The target was integration host factor from Bacteroides.

Target sequence: MTQKELIKSISLKTGYKREVVEKIMTAYTAVAFEEFERQGSIKLSNLGVLRYTNSIPHNGYNPVSGKHMVFTGRNKIKFIPSKALDMMLNKPKGN

Starting binder sequence: MSEAERRERRELALAGALILEAWDAWLAARIIRRNVREYPEELSPEEREEYLRLARAFERTGDRTARRALRILDEVRRRREAAQ

In silico complex, binder last:
Amino acid sequence: MTQKELIKSISLKTGYKREVVEKIMTAYTAVAFEEFERQGSIKLSNLGVLRYTNSIPHNGYNPVSGKHMVFTGRNKIKFIPSKALDMMLNKPKGN
Amino acid sequence: MSEAERRERRELALAGALILEAWDAWLAARIIRRNVREYPEELSPEEREEYLRLARAFERTGDRTARRALRILDEVRRRREAAQ
């Protein structure tokens, strides 16, 4: 993982201690998590959008537990790539 | 401001954008892995594996993008030192 390396580099470039930089980046993560849970989606810079799809609760059988249960309707996670990323993944010959 | 200063500002802006992109990729992977872990009853085995493949793809993207950002910052630092 390069997260620690990135935090160290930001600390060196800004003059702030690693602990301060790490606290800020941790807070960014926590705020982003809260936004995702609240809105059901989050914009990922230049990558696209991550979102929940389909939120209708339903009944089903759980083969792990062996029980019928109500599924909460928390849905599949879907990633919708940005135009820029989609173009890179489908680039034409010679480019 | 000079052309060299404008170029450097663009390079630093690009590095900053790549830093945020890398962090967002790691965040996406964290979100996916949390969902898989906390709601095991809502995913089939095939869906679980698909999510984990997606999370790993985001982790690789984050690592690669962070290294690219760090290379840009190193190049800027080297040019500044050479100009002294």

All structures and outcomes reported here were computed from a structural model and, although plausible, have not been verified by experiment.

The first round applied L20A+E47R to the starting binder, the initial parent (the best design so far). L20, in helix 1, grazed target S45, while E47, in helix 2, formed a salt bridge with target K76. The variant ranked worse. A20 still grazed S45, but R47 found no stable partner. Placing a positive charge beside the lysine probably hurt, although the two mutations were not tested separately.

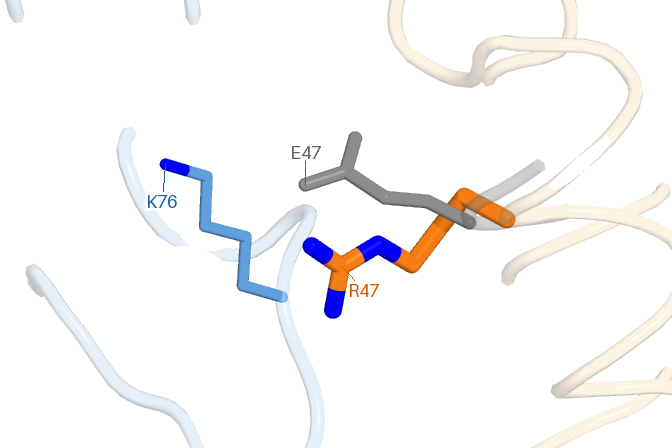
E47R and target K76, with the old side chain gray, the new one orange and target residues blue. The close-ups each come from a single predicted structure, whose polar contacts are dashed; only those that persist from model to model count as bonds in the text.

Round 2 introduced R34Q in helix 1, where the arginine lay against target F33. Predicted binding was essentially unchanged, and the parent was retained. Q34 made no lasting contact with the target, suggesting that the arginine's packing contributed little in this design.

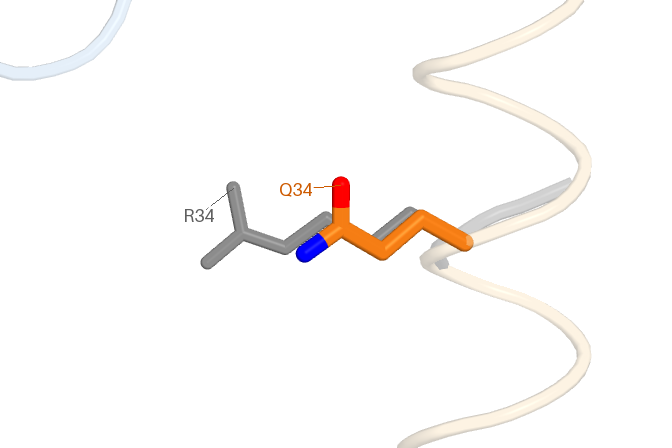
R34Q, with the old binder superimposed on the new pose and no target residue near enough to draw.

Round 3 combined E3A+N35Q in helix 1. E3 had no consistent target contact, whereas N35 hydrogen-bonded to target Y52 and rested on I77. This design ranked far better and became the parent. A3 remained outside the interface, Q35 preserved the asparagine's interactions, and binder W23 and L54 gained contact with target L6 and F79, respectively. The longer amide may have let the helices settle more closely, but neither mutation can be credited alone.

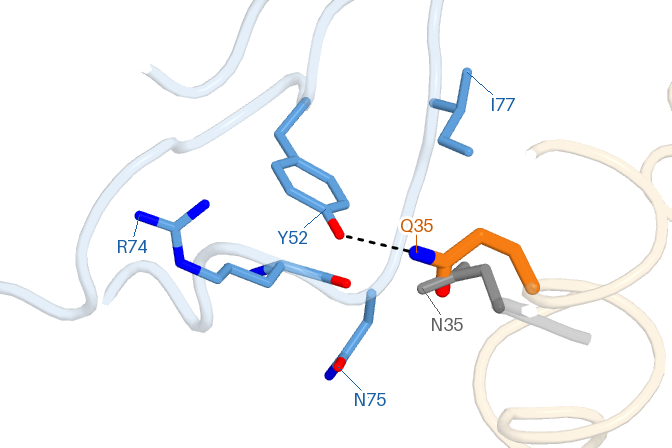
N35Q with target Y52, R74, N75 and I77.

In round 4, L43F enlarged a residue in the binder's connecting loop that only brushed target K76. Predicted binding was much weaker. The ring did lie against K76, and binder R67 and L70 reached target M1, so the contacts do not explain the decline.

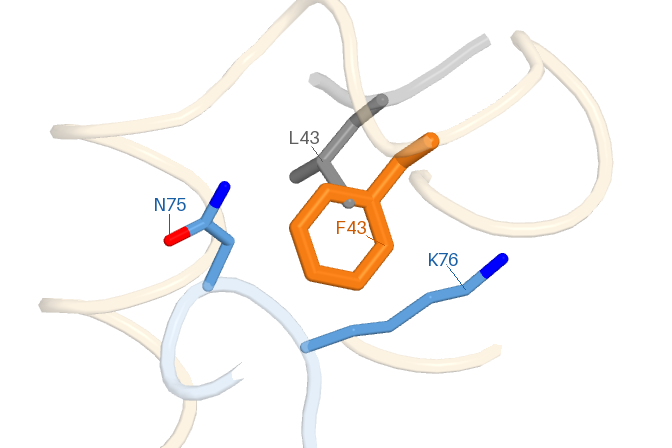
L43F with target N75 and K76.

Round 5 tested E21L in helix 1, where the glutamate hydrogen-bonded to target N46 and leaned on L47. The variant ranked far worse. The model could not place it reliably on the target. Leucine offers hydrophobic surface but no side-chain hydrogen bond, so this site probably called for a polar tip.

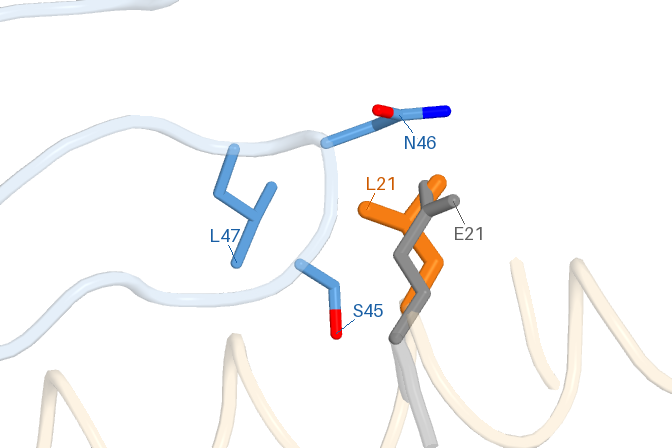
E21L with target S45, N46 and L47.

Round 6 brought F58T to helix 2, where the phenylalanine sat against target L44, L47 and F79. The mutation was expected to reduce affinity sharply. No dependable binding arrangement emerged, plausibly because a small, partly polar threonine could not cover this hydrophobic patch.

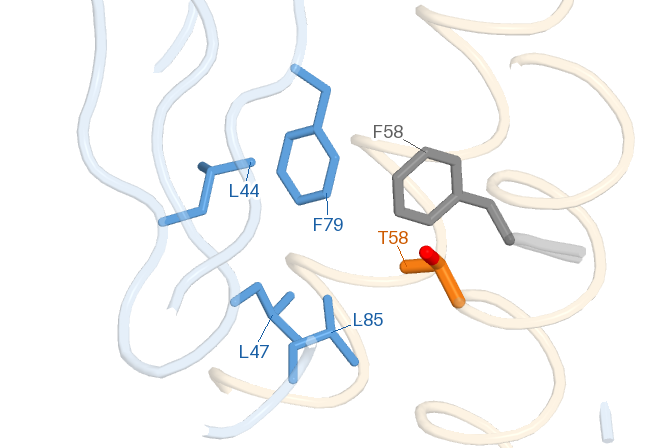
F58T with target L44, L47, F79 and L85.

F58Y, in round 7, added a hydroxyl to the same ring facing target L44, L47 and F79. This variant also ranked far below the parent. Its position on the target was uncertain. Taken with the threonine result, this suggested that the site needed a side chain both large and nonpolar, with little room for a hydroxyl.

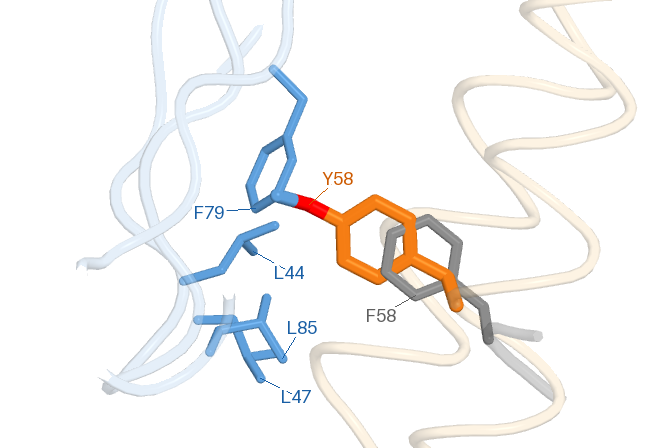
F58Y with target L44, L47, F79 and L85.

Round 8 paired L20Y+F58E. L20 contacted target Y28 in this parent, and F58 covered the hydrophobic patch. Predicted binding was far weaker. The complex could not be modelled with confidence. A carboxylate among nonpolar residues was a likely cause, consistent with the earlier mutations of F58, but the effect of Y20 remained unknown.

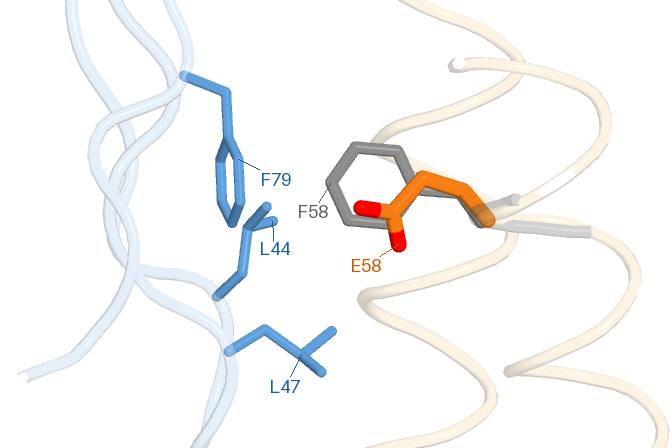
F58E with target L44, L47 and F79, the variant superimposed on the parent's pose.

Round 9 examined I31K in helix 1, where the isoleucine nestled against target F33, F36 and L50. The design ranked far worse. It had no well-defined placement, presumably because burying a charged amine among these hydrophobic side chains was too costly.

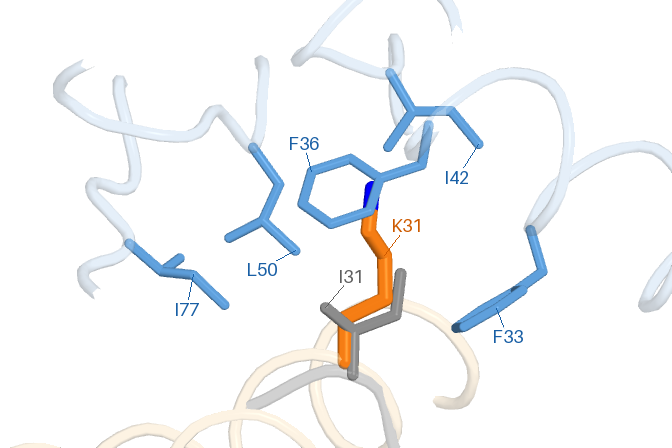
I31K with target F33, F36, I42, L50 and I77, the variant superimposed on the parent's pose.

In round 10, W26F altered a helix 1 residue that touched T2, Q3 and L6 near the target's N-terminus. The mutation was expected to enhance affinity and was carried forward. F26 touched only Q3, and binder I19 lost contact with target L6. However, binder R30 now hydrogen-bonded to target Q3, D63 hydrogen-bonded to the backbone of target M1, and A66 lay against M1. The smaller ring may have allowed the target's N-terminus to approach more closely.

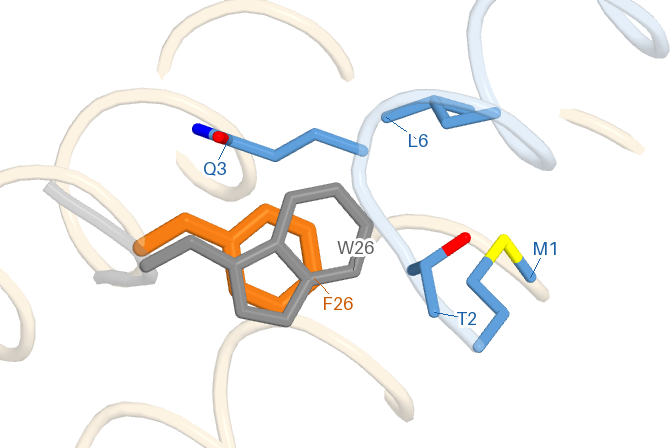
W26F with target M1, T2, Q3 and L6.

Round 11 made E42F in the binder's loop, where the glutamate touched and hydrogen-bonded to target N75. The ranking hardly moved, and the parent stood. F42 spread across target N62, M69, F71 and N75, and the backbone of binder E41 hydrogen-bonded to N62. These gains perhaps only offset the glutamate's lost hydrogen bond.

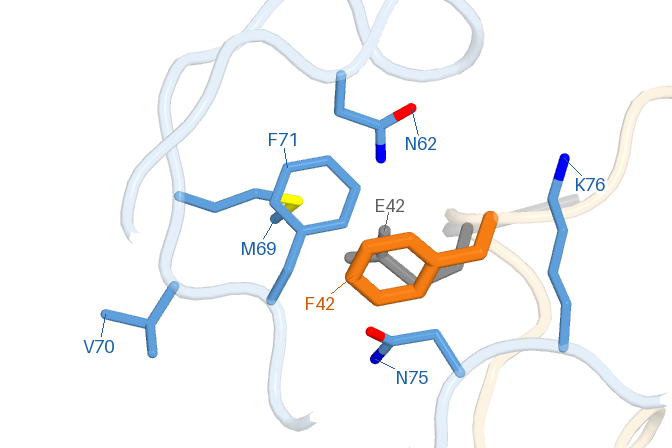
E42F with target N62, M69, V70, F71, N75 and K76.

Round 12 introduced F26M, replacing the ring that rested on target Q3. Predicted binding was stronger, and this variant became the parent. M26 reached target T2, Q3 and L6, while binder D24 gained packing against target Y28 and Q35 hydrogen-bonded to the backbone of target N75. Methionine touched the same residues as the original tryptophan, so its advantage over both rings probably lay in a slimmer, more adaptable shape.

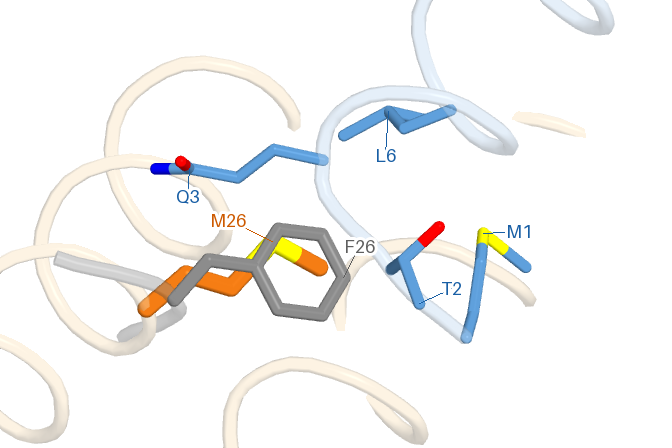
F26M with target M1, T2, Q3 and L6.

In round 13, E42R reversed the charge of a loop residue that lay against target F71 and N75 and hydrogen-bonded to the latter. It ranked worse. R42 kept only the packing on N75. Elsewhere, binder E21 lost its hydrogen bond to target N46, and binder R34 lost the salt bridge to target E37 and hydrogen bond to Y52 that it made in this parent. Unlike phenylalanine, arginine apparently offered little in exchange for the glutamate's interactions.

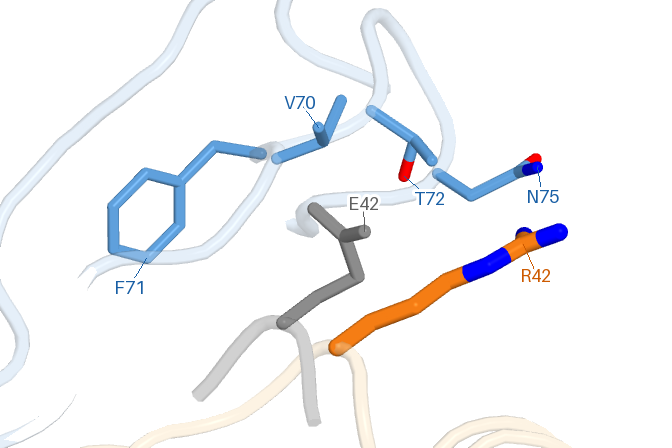
E42R with target V70, F71, T72 and N75.

Round 14 combined A28Q+I32L in helix 1, where A28 touched target L44 and I32 touched target I77. The pair was expected to reduce affinity greatly. The model gave no trustworthy complex. A larger, polar glutamine may have crowded L44, or leucine's different branching may have fitted I77 poorly, and this round could not distinguish the two.

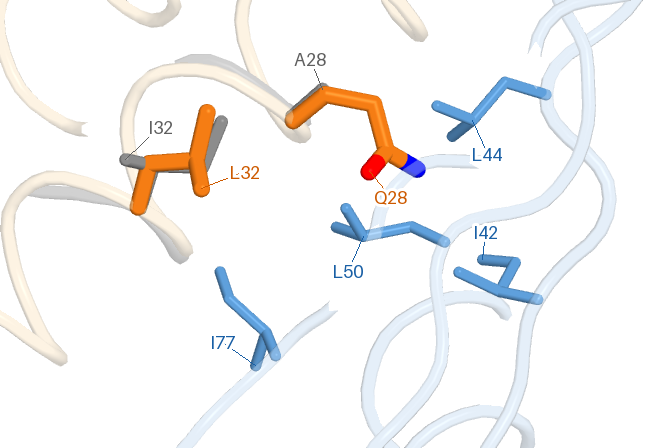
A28Q+I32L with target I42, L44, L50 and I77, the variant superimposed on the parent's pose.

E41M, in round 15, changed a loop residue that made only glancing contact with target N62 and F71. Predicted binding stayed about level, so the mutation was not adopted. M41 settled against target P63, a peripheral contact that seemed to add little.

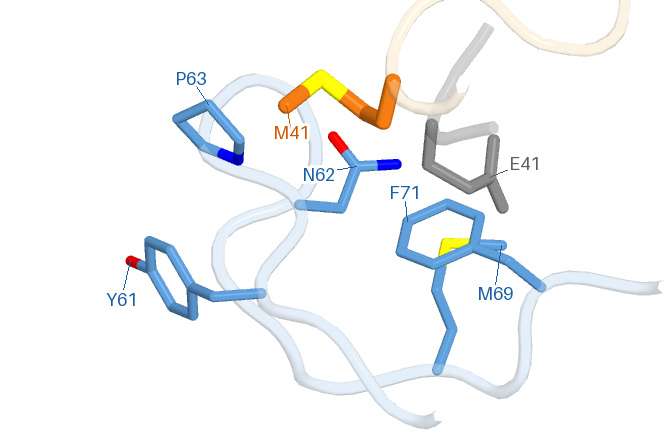
E41M with target Y61, N62, P63, M69 and F71.

Round 16 tested D24A in helix 1. The aspartate hydrogen-bonded to target Y28 and to both the side chain and backbone of S45, and it lay against Y28 and L44. The variant ranked far worse. A24 retained only the contact with L44, which binder F58 no longer touched. The carboxylate had probably anchored the helix through hydrogen bonds that a methyl group cannot supply.

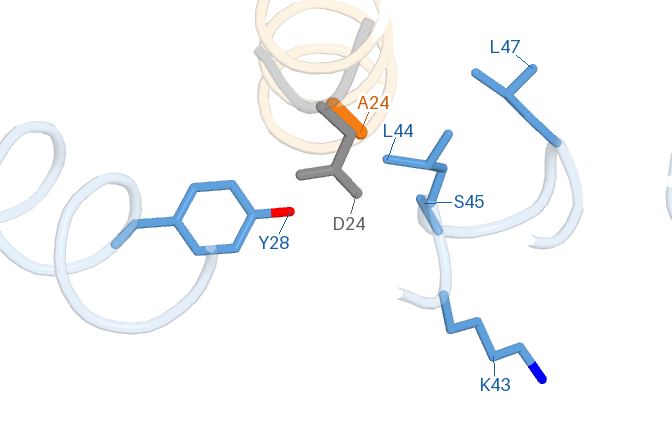
D24A with target Y28, K43, L44, S45 and L47.

Round 17 applied L20F+A28L to helix 1 residues that touched target Y28 and L44, respectively. Predicted binding was much weaker. F20 contacted target M25 and Y28, and L28 reached target L44, L47, L50 and F79. Yet binder E21, I31 and R34 lost their respective interactions with target N46, F36 and E37. The added bulk may have wedged the surfaces apart, though neither mutation was isolated.

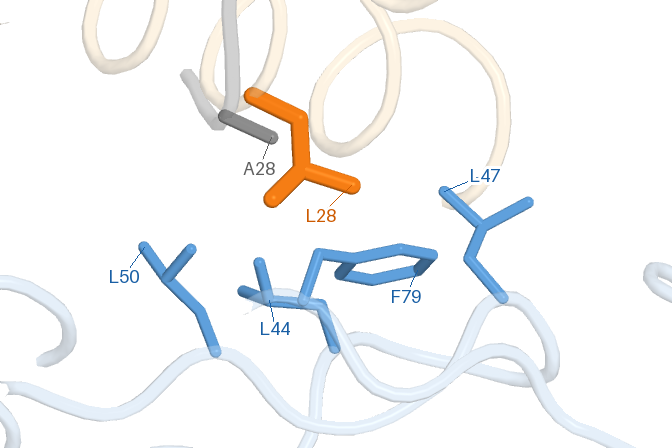
A28L with target L44, L47, L50 and F79.

The best design overall came from round 12. It carried E3A+W26M+N35Q, ranked far better than the starting binder and had a confidently predicted interface.

Final binder sequence: MSAAERRERRELALAGALILEAWDAMLAARIIRRQVREYPEELSPEEREEYLRLARAFERTGDRTARRALRILDEVRRRREAAQ

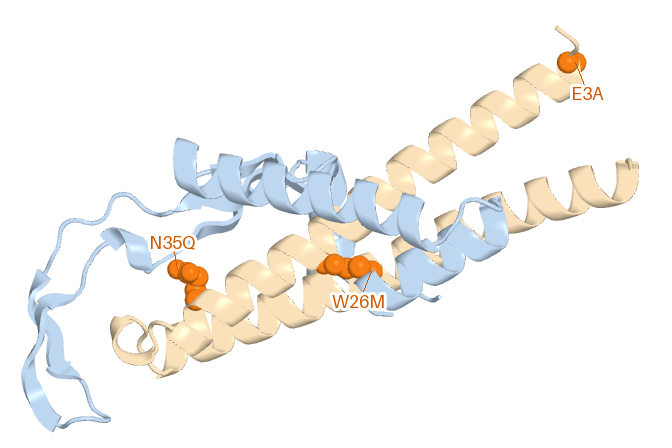
The final complex, with the target pale blue, the binder pale orange and side chains that differ from the start shown as orange spheres.

For this target, the predictions favored a closely fitted hydrophobic core supported by specific polar contacts. The core relied on binder I31 against target F33, F36 and L50, and on binder F58 against target L44 and F79. Lysine at the first position, and threonine or even tyrosine at the second, were strongly disfavored. Beside this core, the model preferred binder D24 hydrogen-bonding to target Y28 and S45, and binder E21 to target N46. Binder W23, lying against target Q3, I7, M25 and Y28, was also part of the interface but was never mutated.

At binder position 26, facing the target's N-terminus, flexible methionine was preferred to phenylalanine, and phenylalanine to tryptophan. Paired mutations gave more tentative support for glutamine at binder position 35, an acidic residue at 47 opposite target K76, and no added bulk at 20 and 28. The binder's loop tolerated M41 or F42 without gain, whereas R42 and F43 were disfavored. Larger side chains that simply touched more of the target did not improve predicted binding, so the model favored keeping the polar anchors and matching each nonpolar side chain to the space available.